A leucine in a long loop of the target, a DinB family protein from an Acidimicrobiia bacterium, offers a binder both a greasy side chain to cover and a backbone to hydrogen-bond. The binder here is a helical, 74-residue miniprotein. All structures and binding outcomes below come from computation, not experiment.

Target: MERPIRSKAVSERQNLAEFLDYQRATILLKTHGLDSTQAATRSVTPSTLTLAGIVKHLAWVEDHWFQWIFNGVDTIEPWASAPFDQDRDWEFNTARDDDIADTRILYEQACERSRRVYEGAGLDDLSVGMRDNEPFSMRWIMLHMIEETARHAGQADLLREAIDGETGQ

Starting binder: SERLRELRKAATAVYHAEDGEDLDAVLAALGIDDPRLRALLESEEFREAWALPKEERIKEIFRAFRRFVREALQ

Backbone model:
Amino acid sequence: MERPIRSKAVSERQNLAEFLDYQRATILLKTHGLDSTQAATRSVTPSTLTLAGIVKHLAWVEDHWFQWIFNGVDTIEPWASAPFDQDRDWEFNTARDDDIADTRILYEQACERSRRVYEGAGLDDLSVGMRDNEPFSMRWIMLHMIEETARHAGQADLLREAIDGETGQ
Amino acid sequence: SERLRELRKAATAVYHAEDGEDLDAVLAALGIDDPRLRALLESEEFREAWALPKEERIKEIFRAFRRFVREALQ
């Protein structure tokens, strides 16, 4: 599976969008060809991280930042019914109960919803949602999403290697 | 959507406005076409919030914007 390119001499918007797409594709690459048991394996002791958990978490993070925070729109299922107030790590903890193929689709769909949001926004547009009485610019959100997705891709690299020896960034 | 795009422009203008800035001038510069959003921005409640110091102004107005999204877009 080949990841999208990261164009060099292009606009800031295109750089941000392509860097994020590259990391999204890396997440999908690291779960490619695994069955649900492999994806749910805690393969790097003592961490409780799994590949399935990372993908489900990132699907939530996509909707959280672009739908809930940026647009102010209530999130859809499965997040709408998720008991995050009782289980902060609900999406990680429940990922082992899902078919990895369905979790990959959930993530892909969340990414596409996100693309529609930032394709229609300027980089300096501010979110409707706030933290500490401060909104976020679209630029900030895209940088944060690149940062978070890349950190999880690094975790996925080690998890995948521990499962079947596949390496590569 | 066009309604969300106009809301985002309004949010940006509100966040960056200085204390004492003329609300009517800010709204005129934004050129809001959506009638429900315009009704919100022209409401007495919005004008009262606009008169608050910046921290309180932002808190009250962004709460109103989130309510607008819930009621008008969901």

That leucine is Leu126. The binder's first and fifth helices meet its loop and a second target patch, from Trp68 to Asp74. Each step is compared with the baseline, the best design so far. Changed residues always belong to the binder, and their contact partners to the target.

The first step changes phenylalanine 65 to valine and arginine 66 to methionine. Phe65 grazes Val128, while Arg66 lies against Trp68 and Gly72 and hydrogen-bonds to the Trp68 backbone. The variant is predicted to bind far less avidly than the baseline. No reliable bound structure emerges. Methionine cannot make arginine's bond, but either change could be responsible.

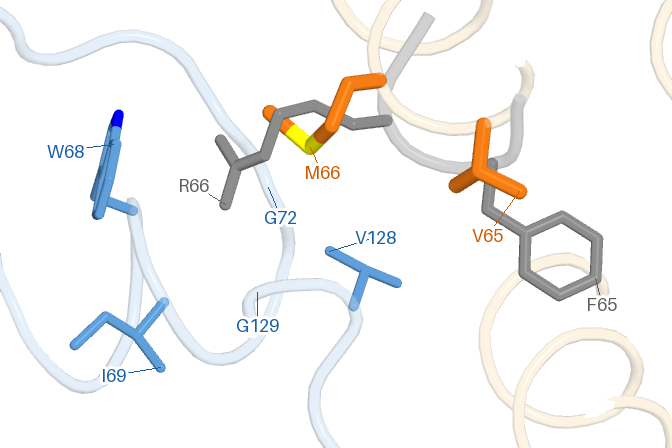
Arginine 66 to methionine and phenylalanine 65 to valine near Trp68, Gly72 and Val128, with old side chains gray, new ones orange and target residues blue. Dashes in these pictures mark polar contacts in a single prediction; only those that persist from model to model count as bonds in the text.

Next comes phenylalanine 62 to leucine, in the fifth helix, where the ring rests on Val128, Met130 and Pro135. With leucine introduced, binding is expected to weaken. The binder's placement becomes uncertain, perhaps because a smaller, branched side chain cannot span this hydrophobic patch.

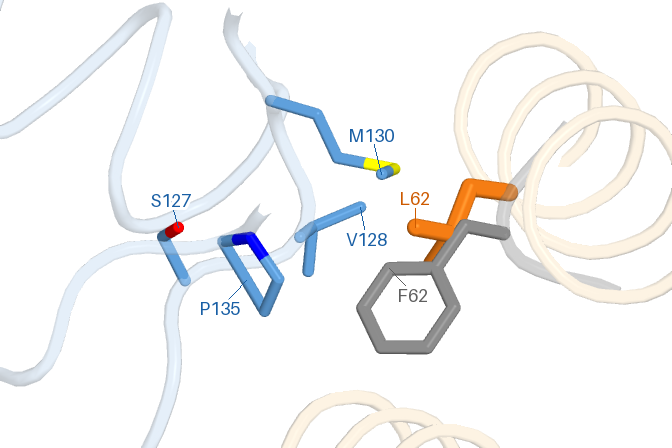
Phenylalanine 62 to leucine beside the target's Val128, Met130 and Pro135.

Leucine 4 to methionine alters a first-helix residue that leans on Asn71. Predicted binding is steady. Methionine makes the same contact, so either hydrophobic chain seems to serve, and the baseline keeps leucine.

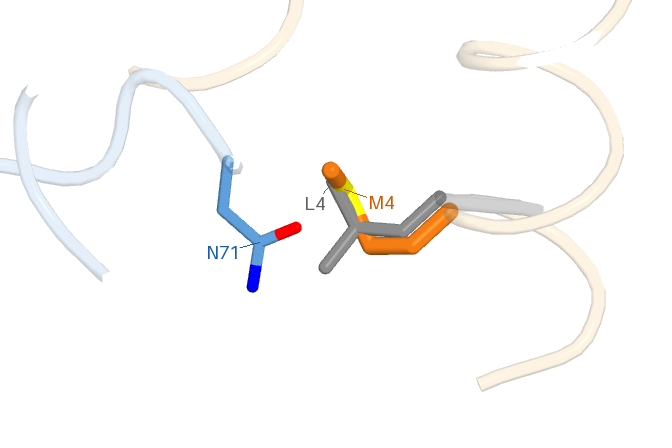
Leucine 4 to methionine beside the target's Asn71.

Arginine 70 to lysine replaces a side chain that only brushes Asp74. Make this change and modelled binding stays put. Lysine forms a salt bridge with Asp74, but a charge pair at the rim, competing with water, may be worth little. Arginine remains.

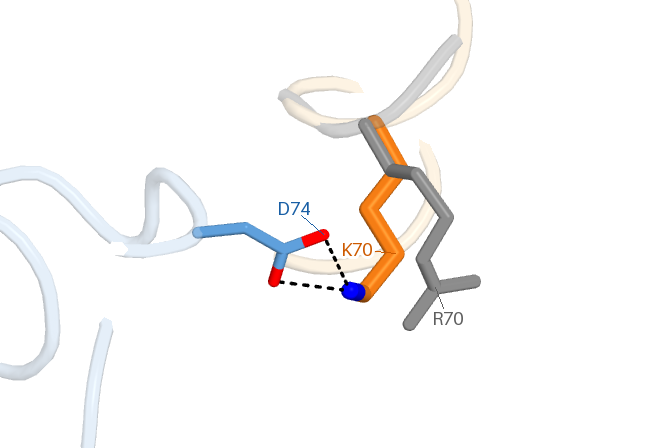
Arginine 70 to lysine beside the target's Asp74.

The following step pairs tyrosine 15 to leucine with phenylalanine 65 to tyrosine. Tyr15 covers Leu126 and Pro135, and Phe65 skims Val128. Against the baseline, computed binding is judged far worse, and the complex cannot be modelled with confidence. Losing the ring at 15 or burying a hydroxyl at 65 could each be costly.

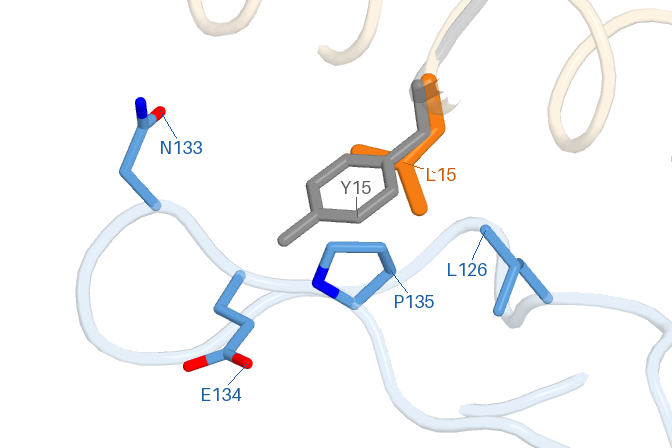
Tyrosine 15 to leucine near the target's Leu126 and Pro135, with the variant laid onto the earlier design's pose.

Threonine 12 to asparagine comes with glutamine 74 to aspartate. Thr12 sits against Leu126 and hydrogen-bonds to its backbone, while the terminal Gln74 scarcely reaches the target's Asp74. The prediction is a setback, with no dependable binding arrangement. Asparagine lacks threonine's methyl group, and the new aspartate might repel the target's, but the effects cannot be separated.

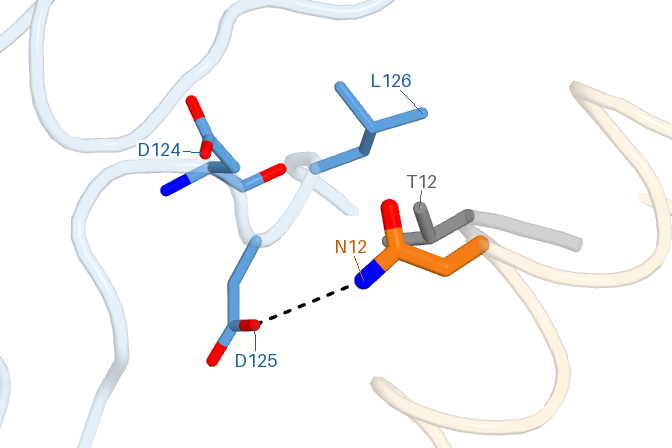
Threonine 12 to asparagine near the target's Asp124, Asp125 and Leu126.

Lysine 59 to glutamine removes a charge in marginal contact with Asn133. This variant is predicted to bind about as well as the baseline. Glutamine is equally peripheral, suggesting that the charge matters little, and is not kept.

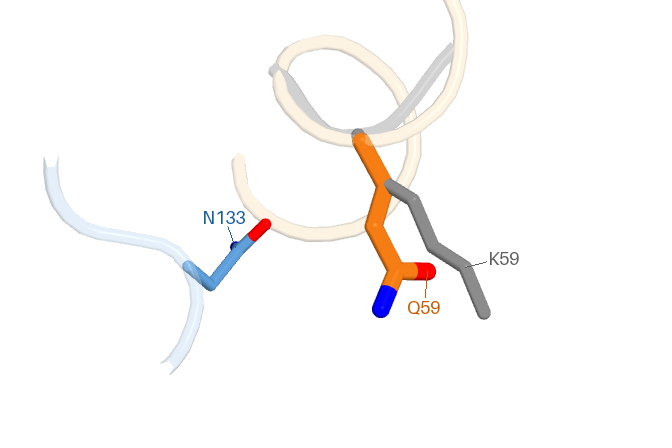
Lysine 59 to glutamine beside the target's Asn133.

Phenylalanine 62 to leucine returns, now with glutamine 74 to histidine. The ring covers Val128, Met130 and Pro135, and the glutamine grazes the target's Asp74. With both introduced, binding is expected to weaken greatly. Again there is no trustworthy bound structure. The drop exceeds that for leucine alone, so histidine may add a cost, though no contacts are available to explain it.

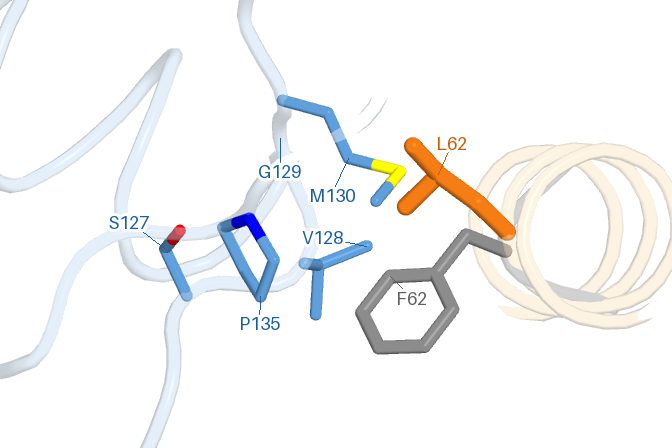
Phenylalanine 62 to leucine near the target's Val128, Met130 and Pro135, with the variant laid onto the earlier design's pose.

Phenylalanine 65 to arginine and arginine 66 to alanine replace the light touch on Val128 and the contacts with Trp68 and Gly72. Predicted binding is much lower, and the binder finds no convincing position. Alanine cannot reach or bond as arginine does, while a charge at 65 may disturb hydrophobic packing. Neither is tested alone.

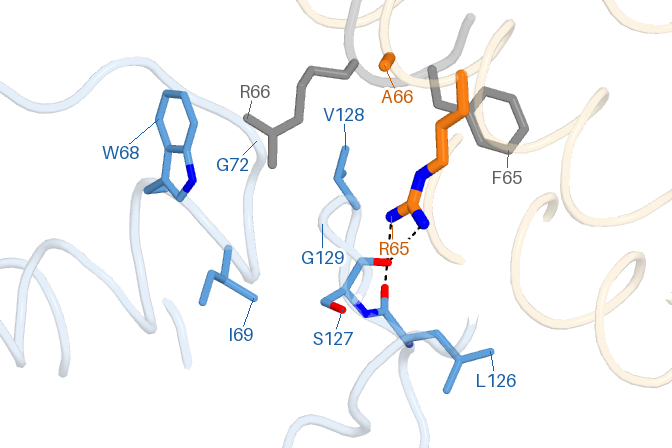
Arginine 66 to alanine and phenylalanine 65 to arginine near the target's Trp68, Gly72 and Val128.

Another step combines arginine 8 to histidine with leucine 37 to valine. Arg8 rests on Phe70 and hydrogen-bonds to Asn71 and the Gly120 backbone, whereas Leu37, in the third helix, has no lasting target contact. Make both changes and modelled binding goes up sharply, so both enter the baseline. His8 keeps the Phe70 and Asn71 interactions, meets Asp125 and Ser127, and bonds to the backbone of Leu126 instead of Gly120. Val37 stays off the interface, and the binder's Leu7 loses its packing against Val128. A compact ring linking the two target patches is a plausible cause, though this step cannot apportion credit.

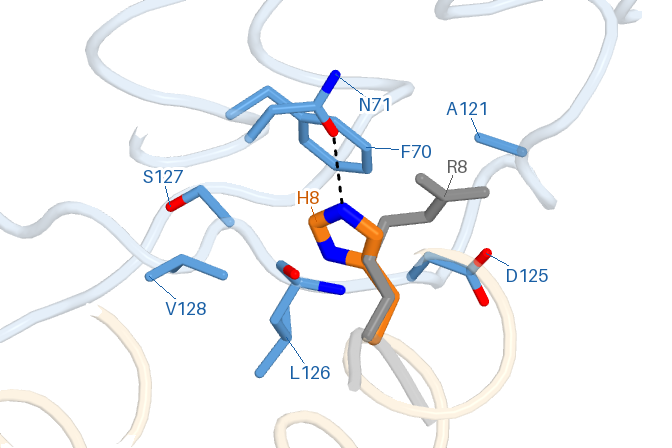
Arginine 8 to histidine among the target's Phe70, Asn71, Asp125, Leu126 and Ser127.

Lysine 59 to glutamate reverses the charge on a residue now skimming Met130 and Asn133. Computed binding is judged equivalent to the baseline's. Glu59 bonds to Asn133 through its own backbone, and the binder's Arg66 slips off Gly72. The position seems indifferent to charge, and lysine stays.

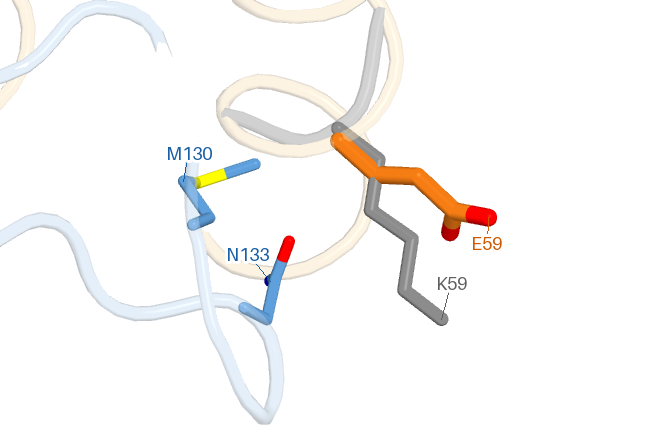
Lysine 59 to glutamate beside the target's Met130 and Asn133.

Histidine 8 to arginine is then tried with valine 69 to leucine. His8 bonds to Asn71 and the Leu126 backbone, and Val69 lies against Val73. The prediction is a large setback, without a credible model of the complex. Arginine may forfeit the Leu126 bond, and the longer leucine might crowd Val73.

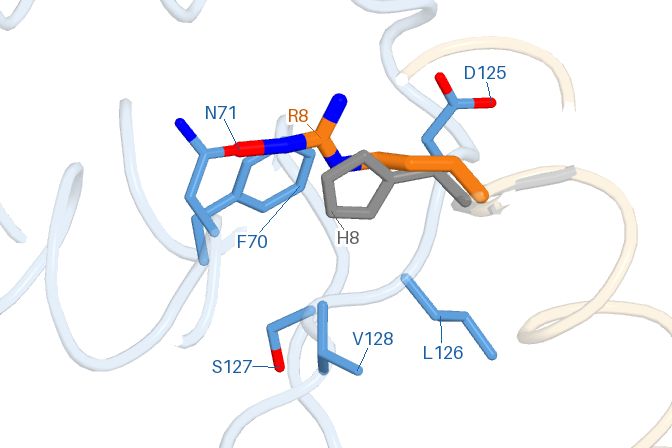
Histidine 8 to arginine near the target's Phe70, Asn71, Asp125 and Leu126.

Alanine 11 to valine enlarges a first-helix side chain that hardly reaches Leu126. The variant is predicted to bind more avidly, and becomes the baseline. Val11 settles against Leu126, as does the binder's His16, while its Ile58 gains contact with Asn133. The extra methyl groups probably fill a gap beside the target's leucine.

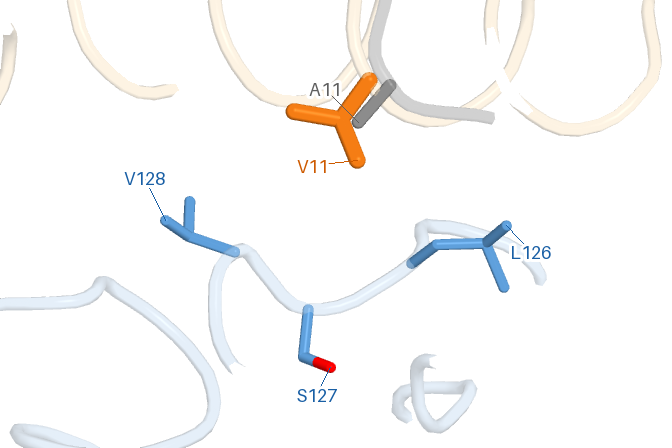
Alanine 11 to valine beside the target's Leu126, Ser127 and Val128.

Histidine 8 to arginine now appears alone, replacing a ring that touches Phe70 and Asp125 and bonds to Asn71 and the Leu126 backbone. With arginine introduced, binding is expected to weaken greatly. It keeps the Phe70, Asp125 and Asn71 interactions and reaches Ala121, but its backbone bond goes to Gly120, and the binder's Leu4 leaves Asn71. Since Val37 is still present, this supports histidine as the source of the earlier gain, perhaps through its bond to Leu126.

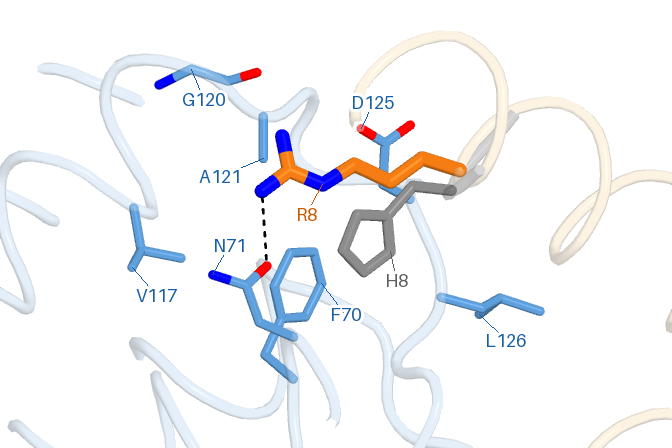
Histidine 8 to arginine among the target's Phe70, Asn71, Gly120, Asp125 and Leu126.

Histidine 8 to phenylalanine puts a nonpolar ring in place of the one bonded to Asn71 and Leu126. Predicted binding is much lower. Phe8 touches Phe70, Asn71 and Val128 but makes neither hydrogen bond, and the binder's Leu4, His16 and Ile58 lose their contacts with Asn71, Leu126 and Asn133, respectively. The site appears to need polar atoms at histidine's reach, which neither phenylalanine nor arginine supplies.

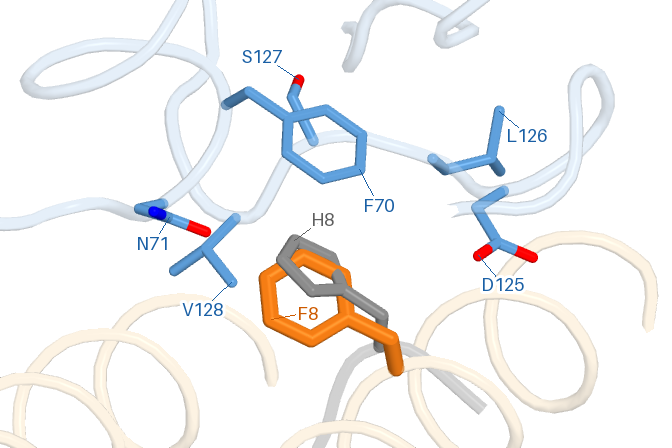
Histidine 8 to phenylalanine among the target's Phe70, Asn71, Leu126 and Val128.

Tyrosine 15 to isoleucine replaces the ring lying across Leu126 and Pro135. Make this change and modelled binding goes down steeply. Isoleucine touches both residues, yet the binder's Thr12 loses its bond to the Leu126 backbone and His16 its contact there. The broad ring may hold this helix in register, which would also fit the earlier result with leucine.

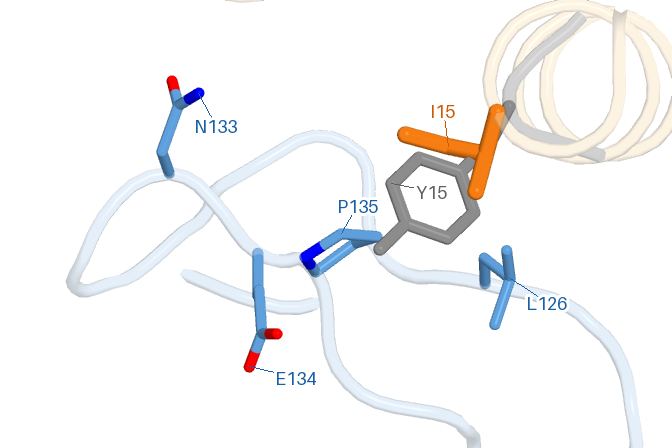
Tyrosine 15 to isoleucine beside the target's Leu126 and Pro135.

Leucine 7 to phenylalanine is paired with isoleucine 58 to leucine. Leu7 now only brushes Val128, and Ile58 rests on Met130 and Asn133. Computed binding is judged worse than the baseline's. Phe7 gains packing against Val128, but Leu58 retains only Asn133, and the backbone of the binder's Glu55 no longer bonds to Asn133. Those losses may outweigh the gain, though neither change is isolated.

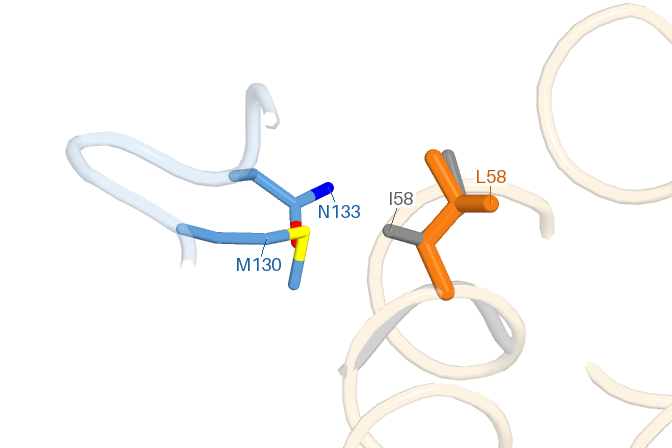
Isoleucine 58 to leucine beside the target's Met130 and Asn133.

The best design carries arginine 8 to histidine, alanine 11 to valine and leucine 37 to valine. Its interface is modelled with confidence, and it is predicted to bind far better than the starting binder.

Final binder: SERLRELHKAVTAVYHAEDGEDLDAVLAALGIDDPRVRALLESEEFREAWALPKEERIKEIFRAFRRFVREALQ

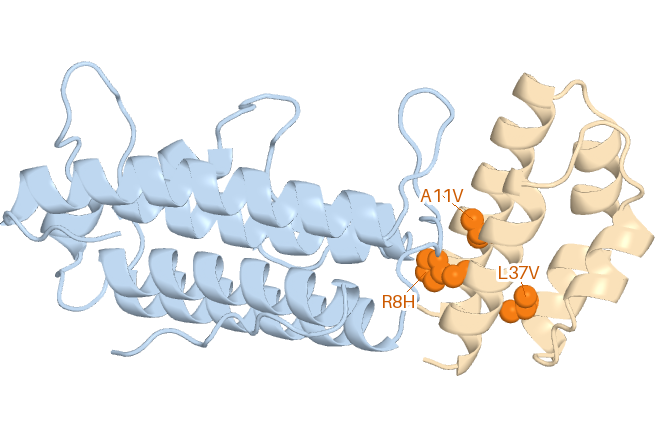
The final complex, with the target pale blue, the binder pale orange and the side chains that differ from the start as orange spheres.

The predictions favor a binder that encloses the target's Leu126. They prefer histidine at binder position 8, bonding to Asn71 and the Leu126 backbone, valine over alanine at 11, and aromatic rings at 15 and 62 over Leu126, Val128, Met130 and Pro135. Thr12, Ile58, Arg66 and Val69 also carry the interface and, like the more peripheral Phe65, look worth keeping, although each is changed only in a pair. Positions 4, 59 and 70 tolerate the substitutions tried, with no predicted benefit from their new polar contacts. The predictions argue against arginine or phenylalanine at 8, and against trading the rings at 15 and 62 for branched aliphatic side chains.